Researcher: The target is the bacterial imidazole glycerol phosphate synthase subunit HisH: MIAIVDYGAGNIHSIAKALEHVGGEVCVTDEAAVVSRASAVVLPGVGSGGSAMKRMRERGLDDAIREATQVGKPFLGICLGMQLLSEHHDEGETAGLGLFSGEVRRIPHGPKIPHMGWNQVQPLREDLPIFAGIPNEAYFYFAHSYYVEPRDQAGVAGVTEYGSPYCTVIVTEQVWGTQFHPEKSGVIGLRMLQNFVDWTKRV

The starting nanobody is: QLQLVESGGGLVQAGGSMRLSCAASGSIIGNMMGWHRQAPGKQRELVAAILDETINYDDSVKGRFTISRDNTKNTVYLQMNSLKVEDTAVYYCARHGLVGTRVRIYWGQGTQVTVSS

Modelled complex:
């Protein structure tokens, strides 16, 4: 059973439907106890990192997520959920989950902000399970104004050009993260979600 | 094998209009369809994309170009209005698709659009 964390963010139905479509057994929840019993966790999100962290702390969801990753349960952060993995968010100078060494910063001036639309992802390690069955030229759907700046390159699995190269895929032993929305990226995104469901079945 | 065939290109005066078509040999429903262009000496760039109800345009063509699709004809269109010399390029249709469990990207042969001043 995959817990989809609902800390009061917007519409999560697309993510739940996409995961069910690729064979995931899912439960949408705002309860730390349900997250603790789950075999895998998906953290979606839109909006402010500070507001999201506050809502999660009020419900003990942050600690439940940290414990789940510590014991080796598969984890996927989507969009804001990837950003929340970081140690610090510039917006509001807020601490994140601290599961990935890096900081969340606003996209610098140059290209149009927000980064909204279809763009490519360059895999840095093409053999990673997250990329199974996915061509390097594929387009994913992006909608964000902030990005994760890694402190070092450990766990950076994919980059995207948008004025500058940005980290858009994180893969560590404990967590996966995507800056784009696989649930909105058609067959390419569904394949990536299938790769996550496959990970949940191997642990 | 999925095939994509572009048509509708040619020579047009600046300020003019042109419509490109991309006929697919199979269903386009649920698949991202895109128009790309490559000007001489430049890299190929995504100009317009459509997936279900979601449409996106490059800023350089926004308000001048319109992407649309006809699912019964498996065809994607690019209506190009108020054409500029800078729009001169080879225009390519592209589609994501499944081959077994793998996702592949299919490209058309391209159609030349030349905008003269």
């Amino acid at each position: 059973m995959i817990a989809i964390v609902d800390y009061g963010a917007g519409n999560i139905h697309s993510i739940a439907k996409a995961l069910e479509h690729v064979g995931g057994e899912v439960c949408v929840t705002d309860e730390a106890a349900v997250v603790s019993r789950a075999s895998a966790v998906v953290l979606p999100g839109v909006g402010s990192g500070g507001s999201a962290m506050k809502r999660m702390r009020e419900r003990g969801l942050d600690d439940a997520i940290r414990e789940a990753t510590q014991v080796g349960k598969p984890f996927l952060g989507i969009c804001l959920g990837m950003q929340l993995l970081s140690e610090h968010h510039d917006e509001g100078e807020t601490a994140g989950l601290g599961l990935f060494s890096g900081e969340v910063r606003r996209i610098p001036h140059g290209p149009k902000i927000p980064h909204m639309g279809w763009n490519q992802v360059q895999p840095l390690r093409e053999d990673l399970p997250i990329f199974a069955g996915i061509p390097n030229e594929a387009y994913f759907y992006f909608a964000h104004s902030y990005y994760v700046e890694p402190r070092d390159q450990a766990g950076v699995a994919g980059v995207t050009e948008y004025g500058s190269p940005y980290c858009t895929v994180i893969v560590t032993e404990q967590v996966w993260g995507t800056q784009f929305h696989p649930e909105k990226s058609g067959v390419i995104g569904l394949r990536m979600l299938q790769n996550f469901v496959d990970w949940t079945k191997r642990v | 094998q999925l095939q994509l065939v572009e048509s509708g290109g040619g020579l047009v005066q600046a300020g003019g209009s042109m419509r490109l078509s991309c006929a697919a040999s199979g269903s386009i429903i649920g698949n991202m369809m895109g128009w790309h262009r490559q000007a001489p000496g430049k890299q190929r760039e995504l100009v317009a994309a459509i997936l279900d109800e979601t449409i996106n345009y490059d800023d350089s063509v926004k308000g001048r170009f319109t992407i649309s699709r006809d699912n019964t004809k498996n065809t994607v269109y690019l209506q190009m209005n108020s054409l500029k010399v800078e729009d001169t390029a080879v225009y390519y249709c592209a589609r994501h698709g499944l081959v077994g469990t793998r996702v592949r990207i299919y490209w058309g042969q391209g159609t030349q659009v030349t905008v003269s001043s």

Modeller: All structures and binding effects here are computed predictions, not measurements.

Researcher: Numbering sequentially along each chain, how well does the nanobody bind after Ala49Val and Arg102Asp?

Modeller: Probably far less well. Its Ala49, in CDR2, rests against target Trp118, and its Arg102, in CDR3, against target Gly133. The mutant has no reliable placement. Crowding by valine or the charge reversal could be responsible, but their effects can't be separated.

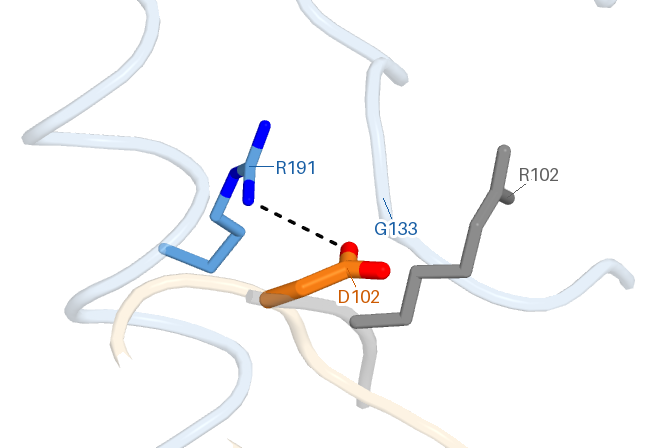
Arg102Asp near target Gly133 and Arg191, with the old side chain gray, the new one orange and target residues blue. These views use one predicted model apiece and draw its polar contacts as dashes; a bond that most other predictions lack is treated as absent in the text.

Researcher: True or false: the Gly97Ala design binds less tightly than the starting one.

Modeller: False; it is predicted to bind far more tightly and becomes the baseline for further mutations. This CDR3 position only grazes target Val187 before and after, but binder Gly30 gains a backbone-to-backbone hydrogen bond with that valine. Alanine is less flexible than glycine, so it may help by steadying the loops.

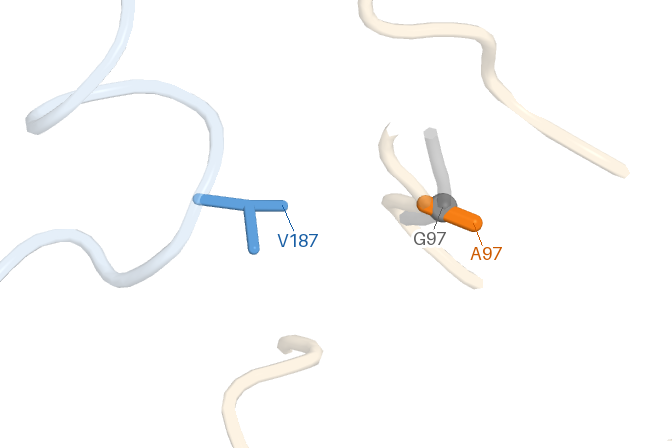
Gly97Ala beside target Val187.

Researcher: Say Leu51Tyr goes into the binder. Gain, loss, or no real change?

Modeller: A large predicted loss. Leu51, in CDR2, lies against target Trp118, Ser185 and Gly186. Tyrosine keeps those neighbours and adds target Lys184, so the contacts alone don't explain it. Its larger, rigid ring may fit this space poorly.

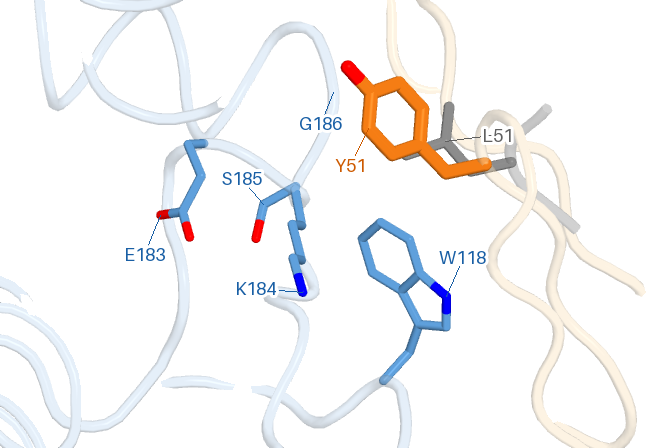
Leu51Tyr among target Trp118, Lys184, Ser185 and Gly186.

Researcher: Which direction does binding move with Asn56His?

Modeller: Downward, in the prediction. Asn56, in CDR2, sits against target Gly117 and Trp118. Histidine keeps the glycine contact and hydrogen-bonds to the backbone of target Met116, but leaves the tryptophan. The new bond apparently doesn't make up for that.

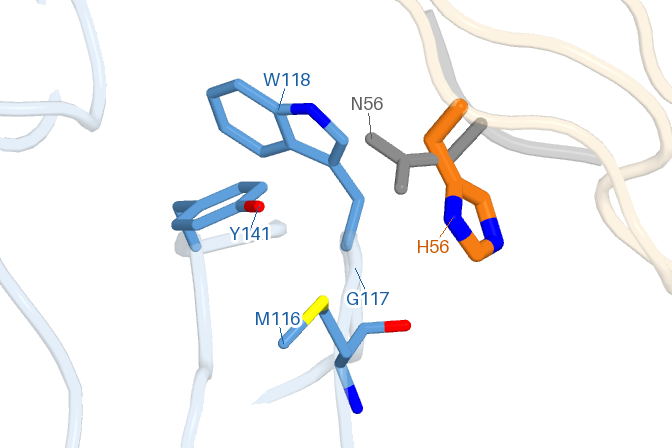
Asn56His with target Met116, Gly117 and Trp118.

Researcher: After His96Glu, how well does it bind?

Modeller: Probably far less well. His96, in CDR3, leans on target Tyr139, whereas glutamate only brushes target Trp118, with the binder docked differently. A negative charge may be costly to bury against this aromatic surface.

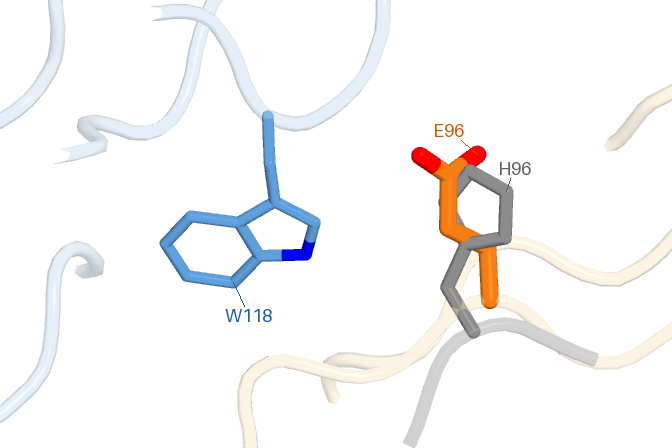
His96Glu near target Trp118, with the old binder overlaid on the variant's pose.

Researcher: True or false: Leu51Val with Leu98Phe binds less tightly than the baseline.

Modeller: True, as modelled. Valine keeps target Trp118 but loses leucine's reach to Ser185 and Gly186, and binder Asn56 also comes off the tryptophan. In CDR3, Leu98 hardly meets target Val187, while phenylalanine presses against it and target Arg191. The lost packing may outweigh the added packing, though neither mutation is isolated.

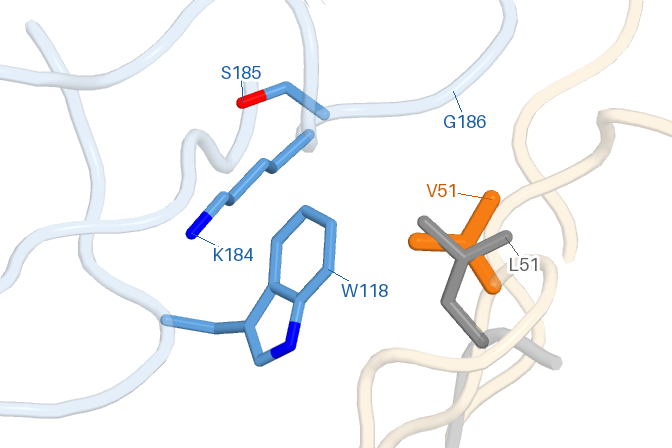
Leu51Val with target Trp118, Ser185 and Gly186.

Researcher: Suppose the binder gets Asn56Leu and Ile105Pro. Gain, loss, or no real change?

Modeller: A large computed loss. Asn56 contacts target Gly117 and Trp118, and Ile105, in CDR3, contacts target Pro135. No dependable complex emerges for the mutant. Leucine removes a polar group and proline constrains the backbone, and either could matter.

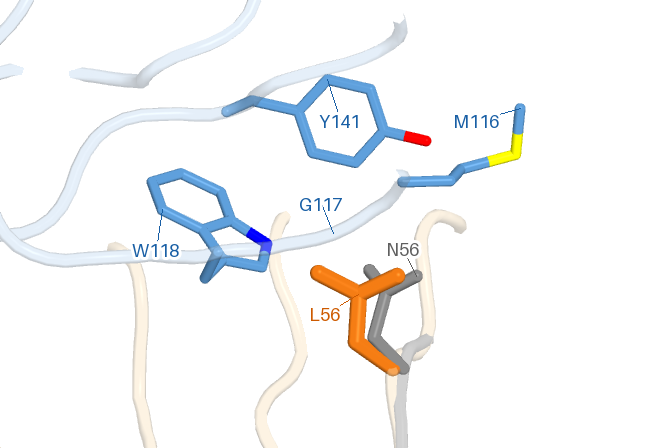
Asn56Leu overlaid on the baseline pose, near target Gly117 and Trp118.

Researcher: Which way does binding move with Leu98Trp and Arg102Gly?

Modeller: Sharply downward, by prediction. In the baseline, Leu98 skims target Val187 and Arg102 lies on target Gly133. The mutant's position is too uncertain to give new contacts. A bulky ring and a flexible glycine might together disturb the shape of CDR3.

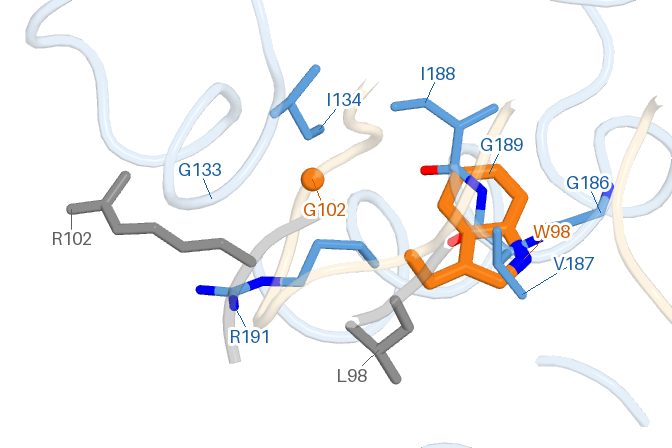
Leu98Trp and Arg102Gly overlaid on the baseline pose, near target Gly133, Val187 and Arg191.

Researcher: How well does it bind after Ala49Thr and Asn56Gly?

Modeller: Probably much less well. Threonine touches target Trp118 as alanine does, but glycine gives up asparagine's contacts with target Gly117 and Trp118 and makes no lasting ones. That gap is a plausible cause, although the branched threonine could also fit badly.

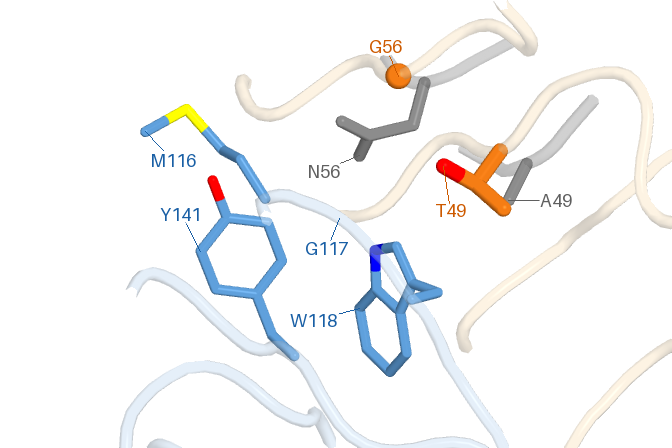
Asn56Gly and Ala49Thr with target Gly117 and Trp118.

Researcher: True or false: Met32Val with Thr54Ser binds less tightly than the baseline.

Modeller: True; predicted binding is far weaker. Met32, in CDR1, spans target Trp118 and Tyr139, and Thr54, in CDR2, meets target Tyr141. The mutant can't be placed with confidence. Both replacements are smaller, so they may leave these aromatic rings poorly covered.

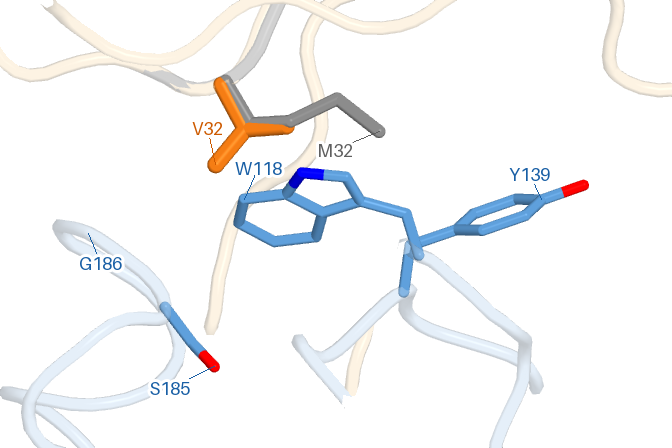
Met32Val overlaid on the baseline pose, near target Trp118 and Tyr139.

Researcher: Say His96Asn is introduced. Gain, loss, or no real change?

Modeller: A predicted loss. The residue trades its contact with target Tyr139 for one with target Ile188. Asparagine is neutral, unlike the earlier glutamate, but may be too short to reach the tyrosine.

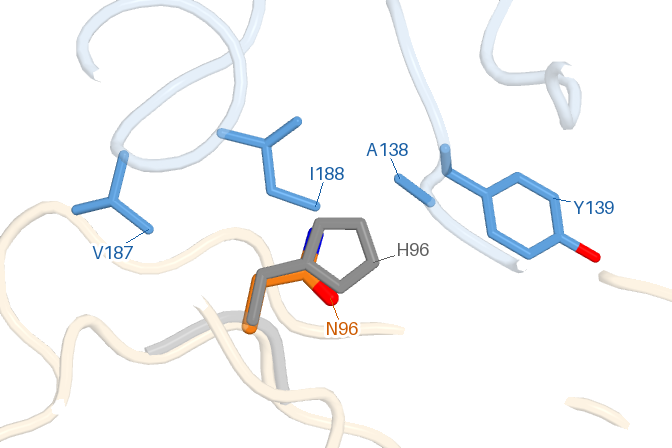
His96Asn with target Tyr139 and Ile188.

Researcher: Where does binding go with Leu98Arg and Ile105Leu?

Modeller: Steeply downward, as computed. Leu98 lightly touches target Val187 and Ile105 rests on target Pro135, but the mutant gives no trustworthy arrangement to compare. Arginine might be repelled by target Arg191, or leucine's different branching might suit the proline less well.

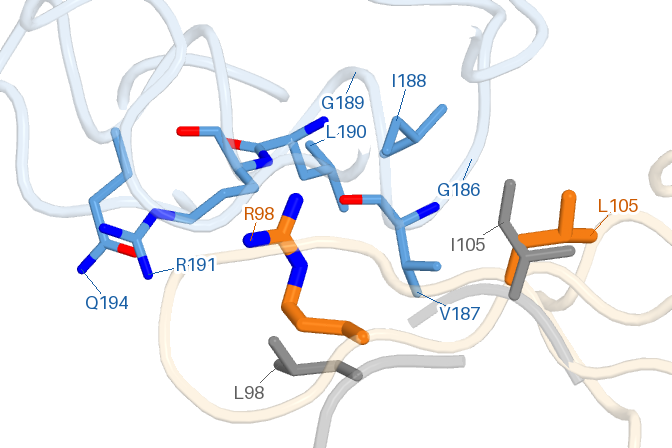
Ile105Leu and Leu98Arg overlaid on the baseline pose, with target Val187 and Arg191.

Researcher: After Gly30Gln and Thr54Asn, how well does it bind?

Modeller: Probably better, and both join Gly97Ala in the baseline. Gln30, in CDR1, keeps glycine's backbone bond with target Val187. Asn54 keeps threonine's contact with target Tyr141, and now also lies against target Trp118 and hydrogen-bonds to it through its own backbone. Binder Asn56 gains a bond to that tryptophan's backbone too.

Meanwhile, binder Leu51 leaves target Gly186, and binder Asp59 loses its salt bridge with target Lys112. The bonds around the tryptophan may more than compensate, but the credit belongs to the pair of mutations.

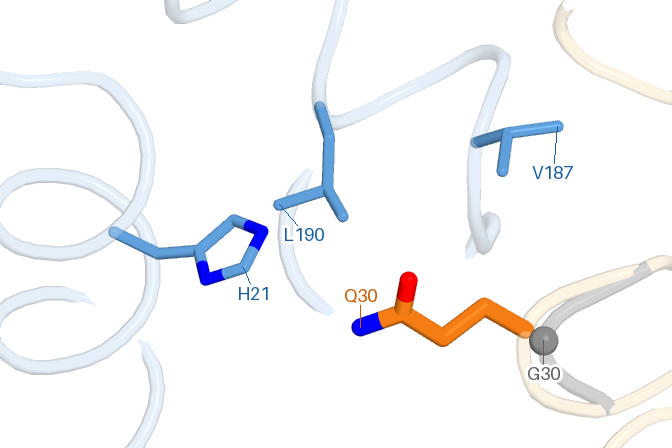
Gly30Gln with target His21, Val187 and Leu190.

Researcher: True or false: Asn56Gly with Ile105Gln binds less tightly than this baseline.

Modeller: True, by a wide predicted margin, and the binder sits differently. Asn56's packing on target Gly117 and Trp118 goes, along with its hydrogen bond, and glycine merely brushes target Pro114 and Met116. Ile105 covers target Pro135, Glu137 and Ala138, whereas glutamine finds no stable partner. The design seems to lose a polar anchor and a hydrophobic one together.

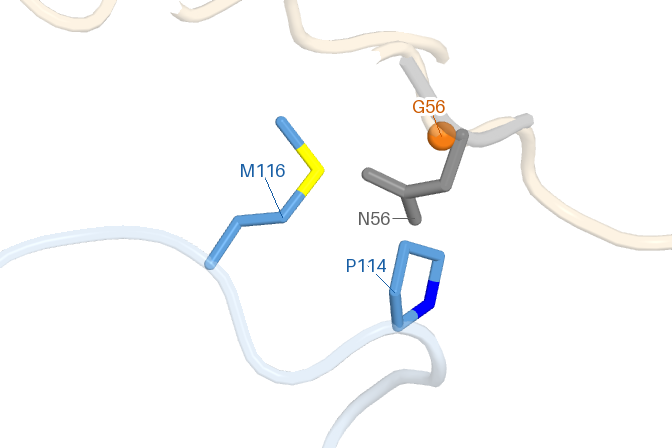
Asn56Gly near target Pro114 and Met116, with the old binder overlaid on the variant's pose.

Researcher: Suppose it carries Asn56Met and Thr101Tyr. Gain, loss, or no real change?

Modeller: A loss is expected. Methionine still lies against target Gly117 and Trp118 but lacks asparagine's bond to the tryptophan's backbone, which may be the cost. In CDR3, position 101 bonds to target Arg191 through its own backbone, with either threonine or tyrosine.

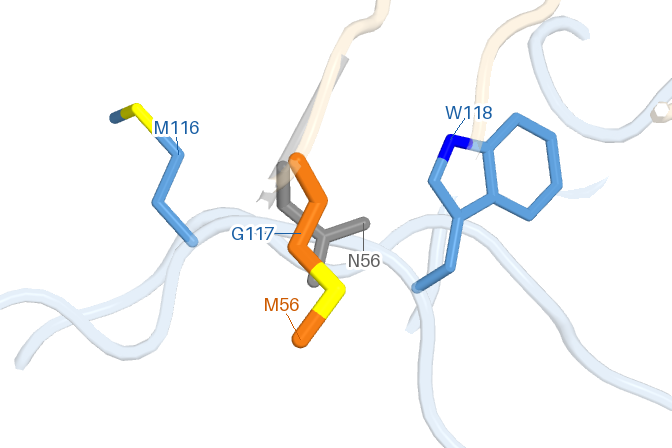
Asn56Met with target Met116, Gly117 and Trp118.

Researcher: Which direction does binding move with Asn56Met alone?

Modeller: Far downward, in the prediction. The binder shifts, and methionine meets target Lys112 instead of Gly117 and Trp118. This isolates the harm of that mutation, perhaps because a long nonpolar chain can't satisfy the target's backbone. It also suggests that Thr101Tyr softens the loss in the previous design, though the contacts don't show how.

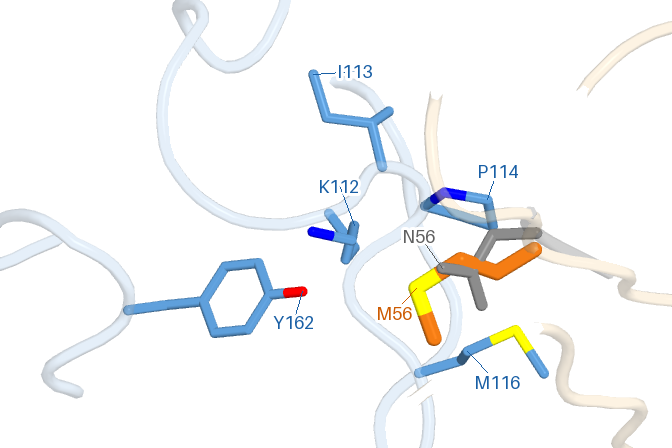
Asn56Met near target Lys112 and Pro114, with the old binder overlaid on the variant's pose.

Researcher: How well does it bind after Asn54Asp?

Modeller: Probably far less well. Asn54 engages target Trp118 and Tyr141. In an altered binding orientation, aspartate hydrogen-bonds to the tyrosine and touches target Lys184, but loses the tryptophan. The two side chains are nearly the same shape, so the added charge or the missing amide donor is the likely cause.

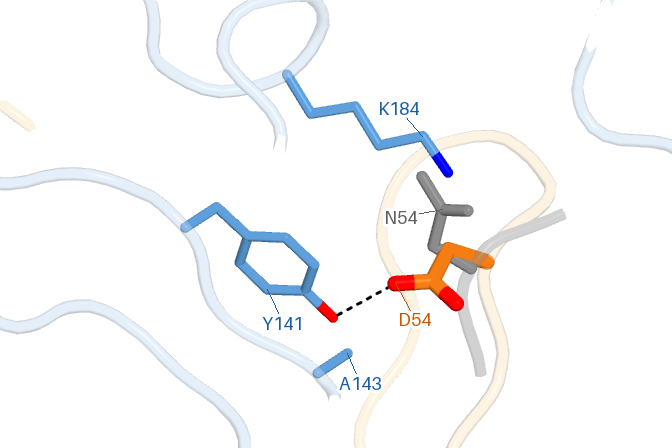
Asn54Asp near target Tyr141 and Lys184, with the old binder overlaid on the variant's pose.

Researcher: True or false: Asn56Ser with His96Gln binds less tightly than the baseline.

Modeller: False; it is predicted to bind more tightly, and both are kept. Serine no longer packs against target Trp118, but preserves the bond to its backbone and the contact with target Gly117. Glutamine stays against target Tyr139, as histidine does, and adds a bond to its backbone. Target Ala138 loses contact with binder positions 96 and 105, and binder Ile105 also leaves target Glu137.

Glutamine is longer than asparagine and lacks glutamate's charge, which may be why it suits position 96, but its effect can't be separated from serine's.

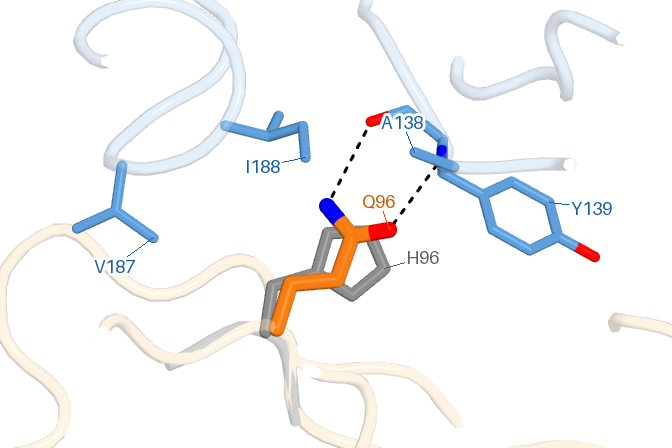
His96Gln with target Ala138 and Tyr139.

Researcher: Which design is best overall?

Modeller: The one carrying Gly30Gln, Thr54Asn, Asn56Ser, His96Gln and Gly97Ala. Its interface is confidently modelled, and its predicted binding is far better than the starting design's. Its sequence is: QLQLVESGGGLVQAGGSMRLSCAASGSIIQNMMGWHRQAPGKQRELVAAILDENISYDDSVKGRFTISRDNTKNTVYLQMNSLKVEDTAVYYCARQALVGTRVRIYWGQGTQVTVSS

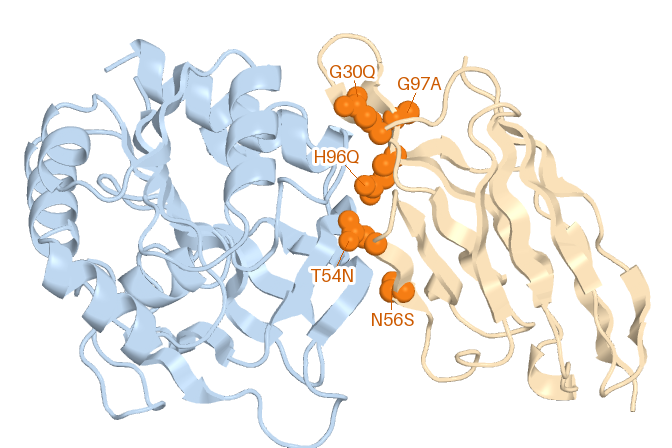
The final complex, with the target pale blue, the binder pale orange and side chains that differ from the start as orange spheres.

Researcher: What does this target want from a binder?

Modeller: The predictions favor close packing on target Trp118, Tyr139 and Tyr141, with neutral hydrogen bonds to the nearby backbone. Binder Met32, Leu46, Ala49 and Leu51 supply nonpolar packing, and at 51 leucine fares much better than tyrosine. The polar contacts come from asparagine at binder position 54, a small hydrogen-bonding residue such as serine or asparagine at 56, and a residue at 96 that reaches target Tyr139, with glutamine in the best design.

Alanine is favored over glycine at binder position 97, probably for loop shape. The backbones of binder residues 30, 101 and 103 bond to target Val187, Arg191 and Gly133 respectively. Binder Val103 and Ile105 add hydrophobic cover over target Pro135, and the valine also reaches target Val187 and Ile188.

The predictions argue against acidic residues at binder positions 54 and 96, asparagine at 96, and histidine or methionine at 56. Glycine or leucine at 56, valine at 51 and the replacements at 32, 49, 98, 102 and 105 also appear in poorer designs, but only in pairs, so those warnings are less certain.